A nanobody against a DUF2867 domain-containing protein

An arginine on a loop of the target lay within reach of both CDR2 and CDR3 of the starting nanobody. Arginine is a versatile partner, with a flat, positively charged tip that donates hydrogen bonds and can also lie against other side chains. The target was a DUF2867 domain-containing protein from Betaproteobacteria, possibly a single domain of it. All structures and binding outcomes here were predicted by computation, and none came from an assay.

Target sequence: MLVERTVFLSCSPQKCFAEVQTPRLLLHIARPLVRFAPIEPKVLPERWEQKEYLVSVRIFGLLPMGRQWVNISGRDRSNEFGRFYVELRDNGRGTLMSKRDHLITIQASGQGCSYSDRVEVRAGLLTPLVWAFAWFFYRHRQRRWEHLVANGFAYGQP

Starting nanobody: EVQLVESGGGLVQAGGSLRLFCAASGFSVGVYSISWLRQAPGKRREWVALIRYDGITKYADSVKDRFTISRDNAKNTVSLQMNSLKPEDTAIYFCARGKFGGEAYSEEDAEYWGQGTQVTVSS

The predicted pose of the binder on its target:
């Protein structure tokens, strides 16, 4: 099942692209709804590398939802579109999901950038429930993104 | 097709200055990290400096405070201003593009290279 949402961010596409490549951003925009903790490797890097990461997942920091693989790759499509246009893909799996394919698209738009989340999830019989949570979660993430941009990327603020 | 073309190399006396240019085509220098590496006679290529797509710059300790890397997105070029040159800076200087989302600190980290430009610093 598919979740897709686009938001405008009033920051440069390069700044958006730099921030999205950090675990710091992921942890910031996911909270308080979802908390991730590293399992393998035991410490997340300052910047994502093109390899697999295993993390634990907790809802509201309380309800354990198992473990999840994070598998990050990316592609430059700027030549195809004649403007800054990049994709980051996180396709993984976990305890509840046999497939989670997350495509982030960042492109130049006006005086800022357009940020899009496109997520496909499969969880067998639980797919509709997982989809409903993902629909809410990715809307939450994008609201957190907007707030972060508006406060000048002040990660220390709630 | 991705291309990197270095220019601005030459012969200069110790203490002098030189500015290298890297002209990129087939991609935007605003999307990738661009590095300068150099290879002295009989040695391995060593990392000199990089500029990241978001504007962050980094330098090897041996050139810090003497070299300045900069980028011109409109011209799709990266430049390396080299001041207070020493004979040990004599090398072929290469412009290199890191992997998408990555930074190139070694020959193995880079996806694309230029042909290099010779810098010779006479004592």
């Amino acid at each position: 099942m598919l979740v897709e949402r686009t938001v405008f961010l009033s920051c440069s596409p390069q700044k958006c692209f730099a921030e999205v490549q950090t675990p710091r951003l992921l942890l910031h925009i996911a909270r308080p709804l979802v908390r991730f903790a590293p399992i393998e490797p035991k410490v997340l890097p300052e910047r994502w590398e093109q390899k697999e990461y295993l993390v634990s997942v907790r809802i509201f920091g309380l309800l354990p939802m198992g473990r999840q693989w994070v598998n990050i790759s990316g592609r430059d499509r700027s030549n195809e579109f004649g403007r800054f246009y990049v994709e980051l893909r996180d396709n993984g799996r976990g305890t509840l999901m046999s497939k989670r394919d997350h495509l982030i698209t960042i492109q130049a738009s006006g005086q800022g950038c357009s940020y899009s989340d496109r997520v496909e999830v499969r969880a067998g019989l639980l797919t509709p429930l997982v989809w409903a949570f993902a629909w809410f979660f990715y809307r939450h993430r994008q609201r957190r993104w907007e707030h972060l941009v508006a406060n000048g990327f002040a990660y220390g603020q709630p | 097709e991705v291309q990197l073309v270095e220019s601005g190399g030459g012969l200069v006396q110790a203490g002098g200055s030189l500015r290298l240019f890297c002209a990129a085509s087939g991609f935007s220098v605003g999307v990738y990290s661009i590095s300068w590496l150099r290879q002295a006679p009989g040695k391995r290529r060593e990392w000199v400096a990089l500029i990241r797509y978001d504007g962050i710059t980094k330098y090897a300790d041996s050139v810090k405070d003497r070299f300045t890397i900069s980028r011109d997105n409109a011209k799709n070029t990266v430049s390396l201003q080299m001041n207070s040159l020493k004979p040990e800076d004599t090398a072929i200087y290469f412009c290199a593009r890191g992997k998408f989302g990555g930074e190139a600190y070694s020959e193995e980290d880079a996806e694309y290279w230029g042909q290099g430009t010779q810098v010779t610093v006479s004592s």

That arginine, Arg47, hydrogen-bonded to the binder's Tyr53 and Gly101 backbone, and sat near the like charge of binder Arg52. Tyr53 also hydrogen-bonded to target Gln21 and rested on Phe17 and Ala18 of the same helix. Binder Phe100 lay across target Phe17 and the strand residues Gly74, Arg75, Asp76 and Val86. From CDR1, Val31 touched target Asp76 and Phe84, Tyr32 hydrogen-bonded to Asp76, and the Gly26 backbone bonded to target Asn79. Each round made one mutation in the parent, the best design up to that point.

In round 1, when tyrosine went into CDR3 in place of Glu103, predicted affinity rose. The glutamate had only grazed target Arg47, whereas tyrosine lay against it and hydrogen-bonded to it, plausibly because an aromatic ring suits arginine's flat cation. The binder's Gly30 backbone also gained a hydrogen bond to target Gln14, and binder Arg52 was no longer close to Arg47. This variant became the parent.

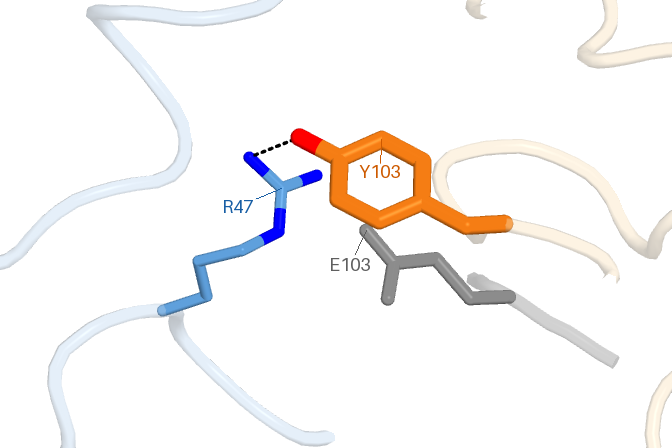
Tyrosine (orange) in place of Glu103 (gray), with target Arg47 in blue. Only one of the repeated predictions is pictured each time, with dashes for its possible hydrogen bonds; the description keeps to bonds found in a majority of the models.

Round 2 put glycine in place of Tyr103, and modelled engagement with the target faded sharply. No reliable pose emerged, so new contacts could not be read. Glycine has no side chain, and presumably forfeited both the packing and the hydrogen bond at target Arg47.

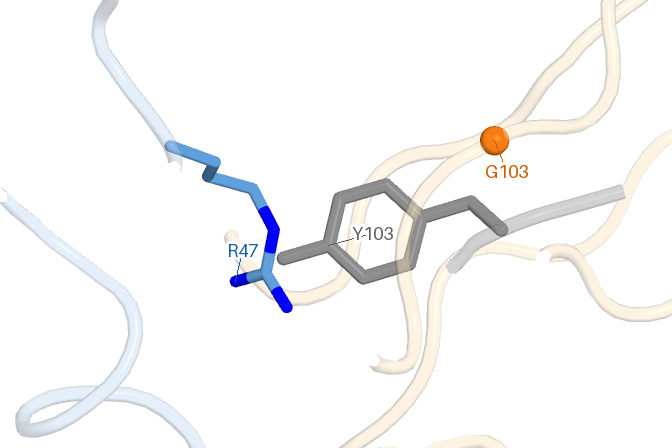
Glycine in place of Tyr103, with target Arg47.

Against the parent, the round 3 variant, with serine in place of Tyr103, lost heavily on predicted affinity. Serine kept a hydroxyl but scarcely reached target Arg47. Binder Gly30 lost its bond to target Gln14, and binder Arg52 again approached Arg47. A hydroxyl without tyrosine's ring and reach was apparently not enough.

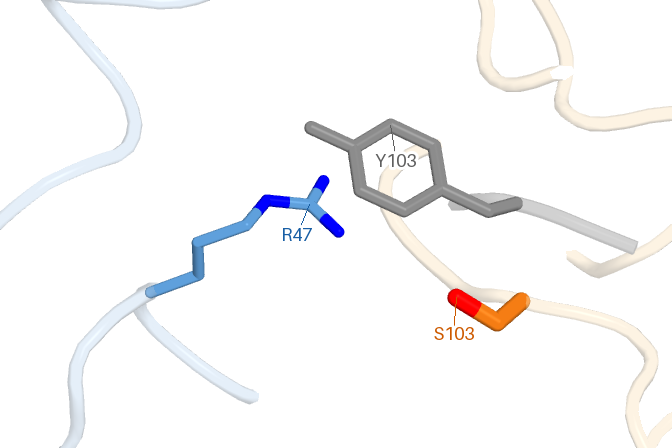
Serine in place of Tyr103, with target Arg47.

In round 4, proline in place of Phe100 in CDR3 was predicted to strongly disfavor complex formation. The variant could not be placed with confidence. Phenylalanine had spanned the target's helix and strands, a surface probably too wide for proline, which also restricts the backbone of a loop.

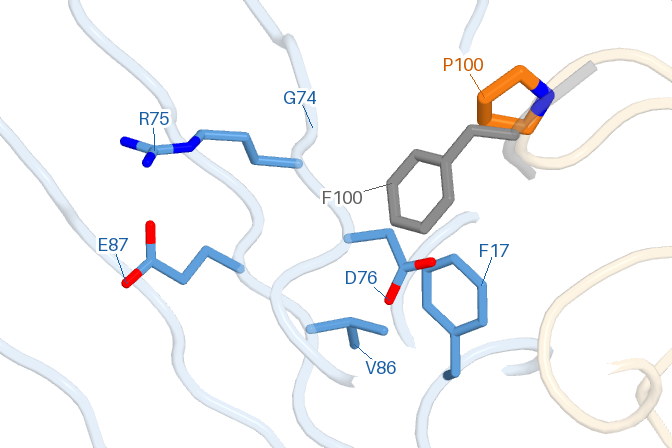
Proline in place of Phe100, laid onto the parent's pose, with target Phe17, Asp76 and Val86.

When round 5 put tryptophan in place of Tyr53 in CDR2, computed affinity fell steeply, and the pose became uncertain. Tryptophan is aromatic too, but it is bulkier and has no hydroxyl. It may have been unable to fit against the target helix while hydrogen-bonding to Gln21 and Arg47.

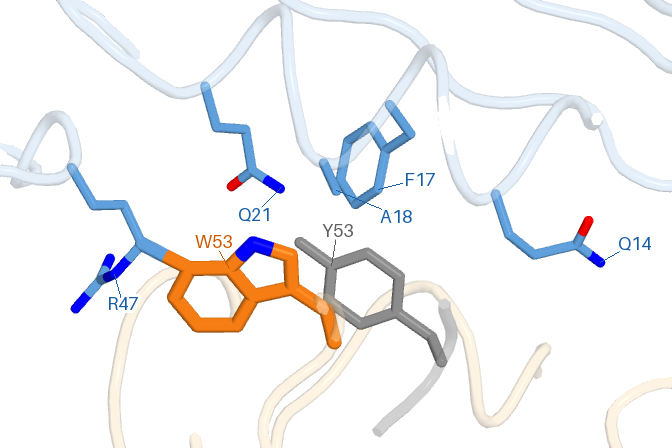
Tryptophan in place of Tyr53, with target Phe17, Ala18, Gln21 and Arg47.

With leucine in place of Phe100 in round 6, predicted engagement faded. Leucine still touched target Phe17, Gly74, Arg75 and Asp76, but no longer Val86. The loss was milder than with proline, suggesting that a smaller hydrophobic side chain could do part of the ring's work.

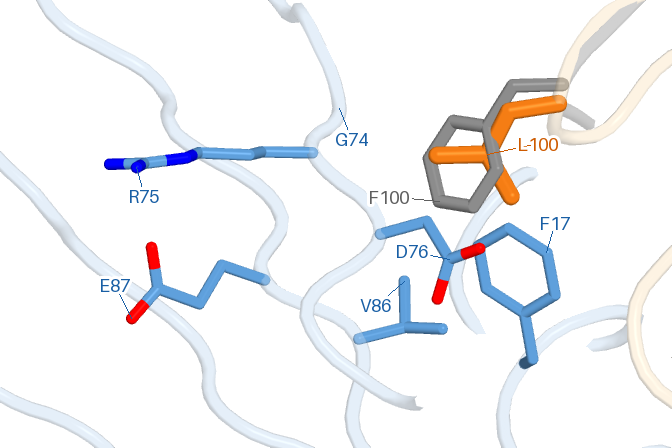
Leucine in place of Phe100, with target Phe17, Gly74, Arg75, Asp76 and Val86.

Round 7 set arginine in place of Gly30 in CDR1, and the variant lost to the parent on predicted affinity. The hydrogen bond to target Gln14 survived, as a backbone bond can when the side chain changes. Binder Tyr53 gained contact with Gln14, but binder Tyr32 lost its hydrogen bond to target Asp76, so the added bulk may have shifted CDR1.

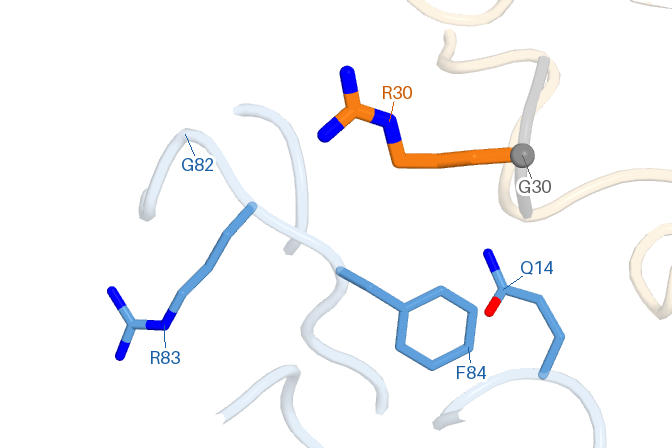
Arginine in place of Gly30, with target Gln14, Gly82, Arg83 and Phe84.

In round 8, isoleucine in place of Asp54 in CDR2 was computed to greatly disfavor complex formation. The aspartate had rested on target Gln14 and Ala18, and the variant had no dependable pose. A branched, nonpolar side chain may have suited this partly polar stretch of helix poorly.

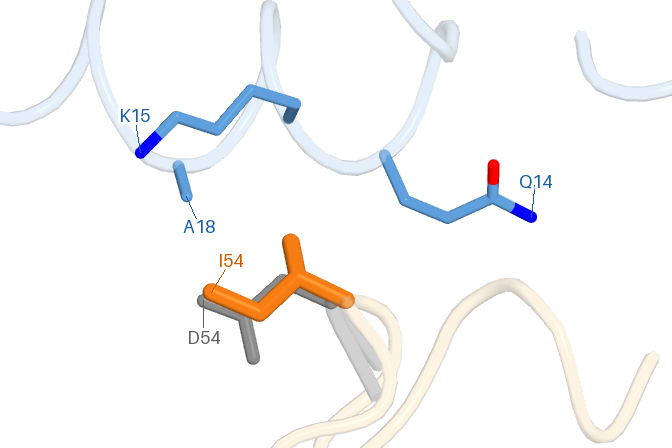
Isoleucine in place of Asp54, laid onto the parent's pose, with target Gln14, Lys15 and Ala18.

When tyrosine went into CDR1 in place of Phe27 in round 9, expected affinity fell sharply, and no trustworthy pose remained. Phe27 had only brushed target Asn79, so its contacts did not explain the result. This position often supports the fold of CDR1, which the added hydroxyl might have disturbed.

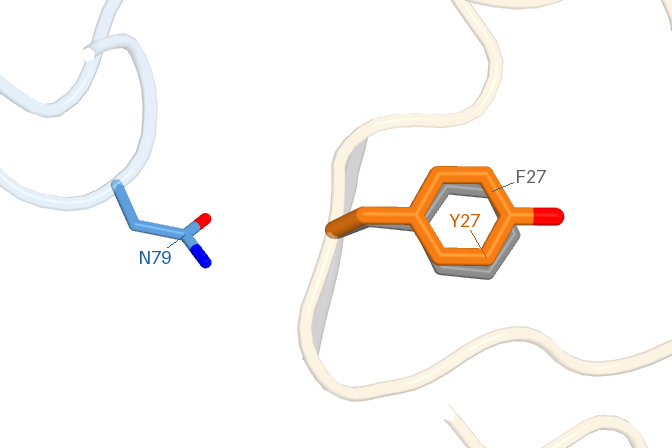
Tyrosine in place of Phe27, laid onto the parent's pose, with target Asn79.

Round 10 put aspartate in place of Phe100, and modelled engagement weakened greatly. The binder's placement was unresolved. The mutation removed the ring that had covered target Phe17 and Val86 and would have brought a negative charge near target Asp76, either of which could have been costly.

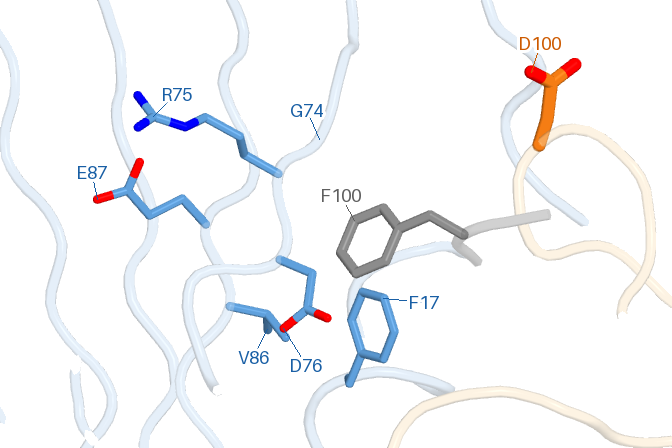
Aspartate in place of Phe100, laid onto the parent's pose, with target Phe17, Asp76 and Val86.

Against the parent, aspartate in place of Tyr103 lost by a wide margin on predicted affinity in round 11. It formed a salt bridge with target Arg47, but gave up tyrosine's packing. The hydrogen bonds from binder Gly30 and Tyr32 to target Gln14 and Asp76 disappeared, and binder Arg52 came close to Arg47 again. An attractive charge pair apparently could not repay those losses.

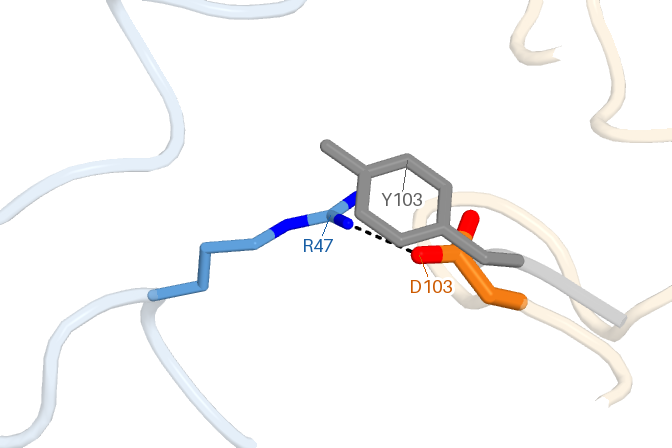
Aspartate in place of Tyr103, with target Arg47.

In round 12, tyrosine in place of Val31 in CDR1 was predicted to strongly disfavor the complex. Valine had fitted against target Asp76 and Phe84, while the variant found no convincing pose. The much larger side chain probably lacked room there.

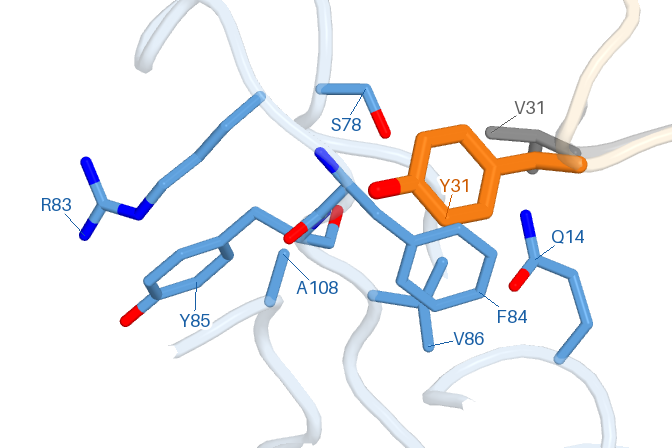
Tyrosine in place of Val31, laid onto the parent's pose, with target residues including Ser78, Phe84 and Val86.

When round 13 put glutamine in place of Phe100, computed affinity dropped far, again without a reliable pose. Glutamine is uncharged, so charge alone could not account for the losses at this position. The feature missing from proline, leucine, aspartate and glutamine alike was a broad aromatic face, which likely mattered most.

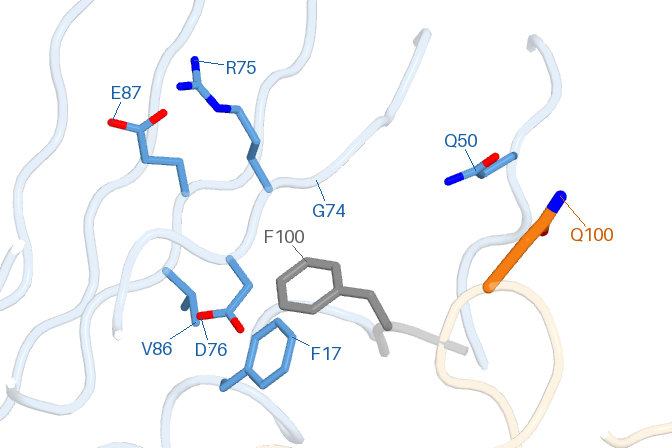
Glutamine in place of Phe100, laid onto the parent's pose, with target Phe17, Asp76 and Val86.

With valine in place of Tyr53 in round 14, predicted engagement faded severely. Valine still lay on target Phe17 and Ala18, but could not hydrogen-bond to Gln21 or Arg47. Elsewhere in the binder, Gly30 and Tyr32 lost their hydrogen bonds and Phe100 left target Asp76, although Val31 gained contact with target Phe17 and Val86. Nonpolar contact seemed a poor substitute for the polar network.

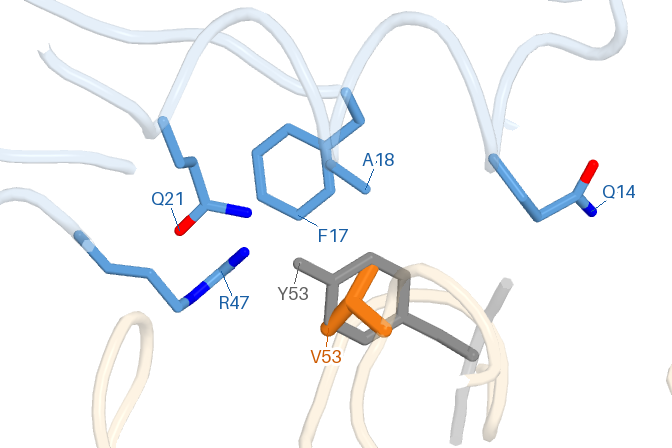
Valine in place of Tyr53, with target Phe17, Ala18, Gln21 and Arg47.

The round 15 variant, with aspartate in place of Tyr53, trailed far behind the parent on predicted affinity. Its position on the target was uncertain. Aspartate can accept hydrogen bonds, but it is short and offers target Phe17 little nonpolar surface. Together with tryptophan and valine, it suggested that the site needed tyrosine's particular combination of shape and hydroxyl.

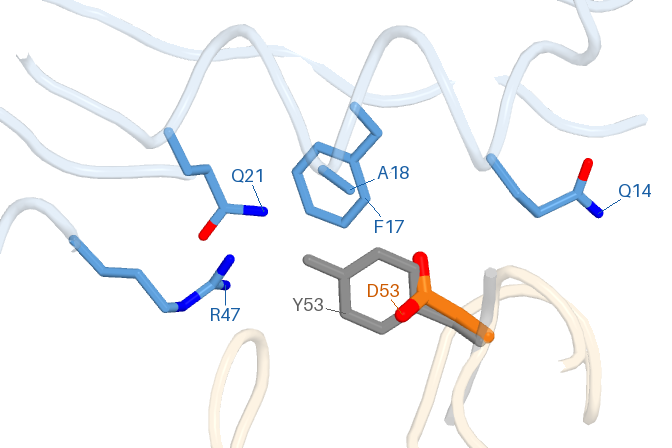
Aspartate in place of Tyr53, laid onto the parent's pose, with target Phe17, Gln21 and Arg47.

In round 16, glutamate in place of Tyr105 in CDR3 was predicted to favor complex formation. Neither residue touched the target consistently. Binder Tyr53 gained contact with target Gln14, and binder Val31 lost contact with target Asp76, shifts that did not clearly explain the gain. An indirect effect on loop shape or overall charge was possible. This variant, carrying Tyr103 and Glu105, became the parent.

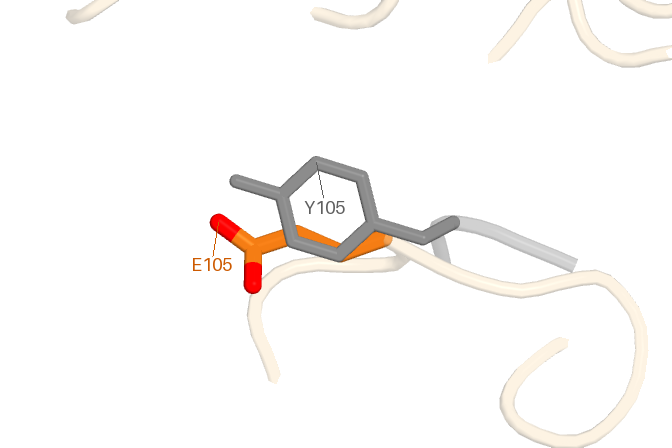
Glutamate in place of Tyr105, with no target residue near enough to draw.

When aspartate went in place of Tyr103 in the new parent, in round 17, predicted affinity fell steeply. The salt bridge to target Arg47 formed as before, and binder Val31 packed more widely, but binder Gly30, Tyr53 and Asp54 all lost their contacts with target Gln14. In both parents, then, trading the ring for a charge came with losses elsewhere in the interface.

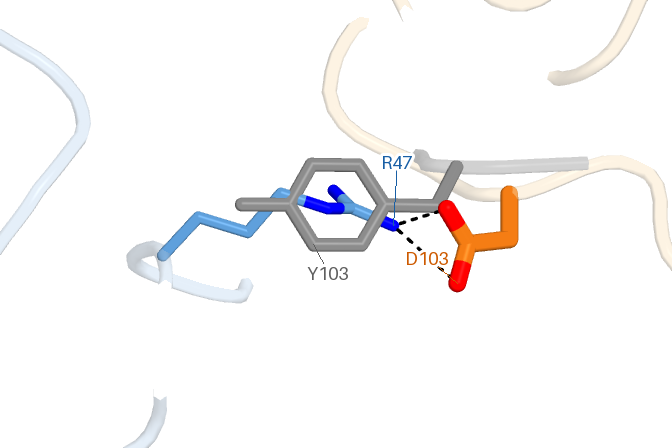
Aspartate in place of Tyr103, the parent laid onto the variant's pose, with target Arg47.

Round 18 put glutamate in place of Asp54, and modelled engagement remained about steady. In this parent the aspartate rested on target Gln14, and the longer glutamate reached Ala18 as well, to no evident benefit. Set beside the isoleucine result, this suggested that acidic or polar character mattered more than length. The parent was kept.

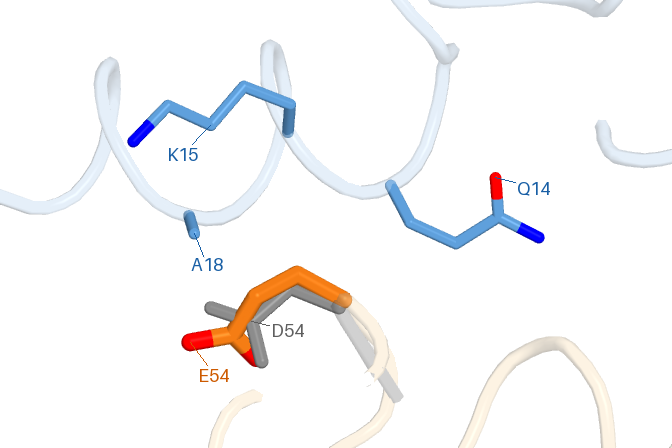
Glutamate in place of Asp54, with target Gln14, Lys15 and Ala18.

The best design overall was that of round 16, with tyrosine in place of Glu103 and glutamate in place of Tyr105. Its predicted binding was far better than that of the starting nanobody, and its interface was modelled with moderate confidence.

Final nanobody: EVQLVESGGGLVQAGGSLRLFCAASGFSVGVYSISWLRQAPGKRREWVALIRYDGITKYADSVKDRFTISRDNAKNTVSLQMNSLKPEDTAIYFCARGKFGGYAESEEDAEYWGQGTQVTVSS

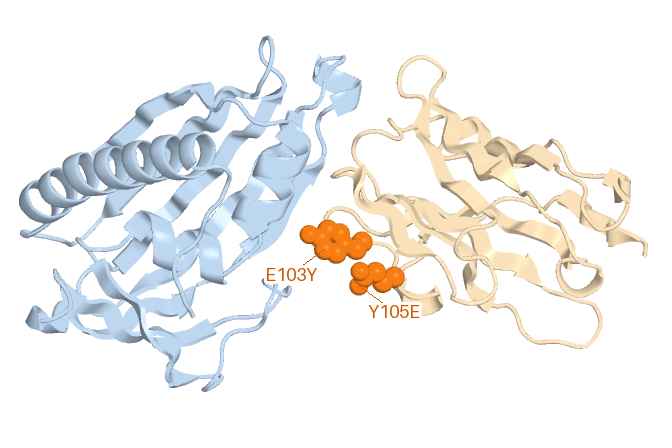
The whole final complex, with the target pale blue, the binder pale orange and the changed side chains, Tyr103 and Glu105, as orange spheres.

The predictions favored a binder built around three aromatic side chains. Position 100 did best with phenylalanine, broad enough to reach from target Phe17 to Val86. Position 53 did best with tyrosine, which lay on the target helix and hydrogen-bonded to Gln21 and Arg47. Position 103 also favored tyrosine, whose packing and hydrogen bond at target Arg47 outranked even a salt bridge. Around this core, the favored binder kept Phe27, small residues at 30 and 31, an acidic residue at 54, and the hydrogen bonds from Tyr32 and the backbones of Gly26, Gly30 and Gly101. At 105, glutamate was preferred to tyrosine despite having no steady contact. The changes to avoid, by these predictions, were shrinking or charging any of the three aromatics, enlarging Tyr53, adding bulk to CDR1, and putting a branched hydrophobic side chain at 54.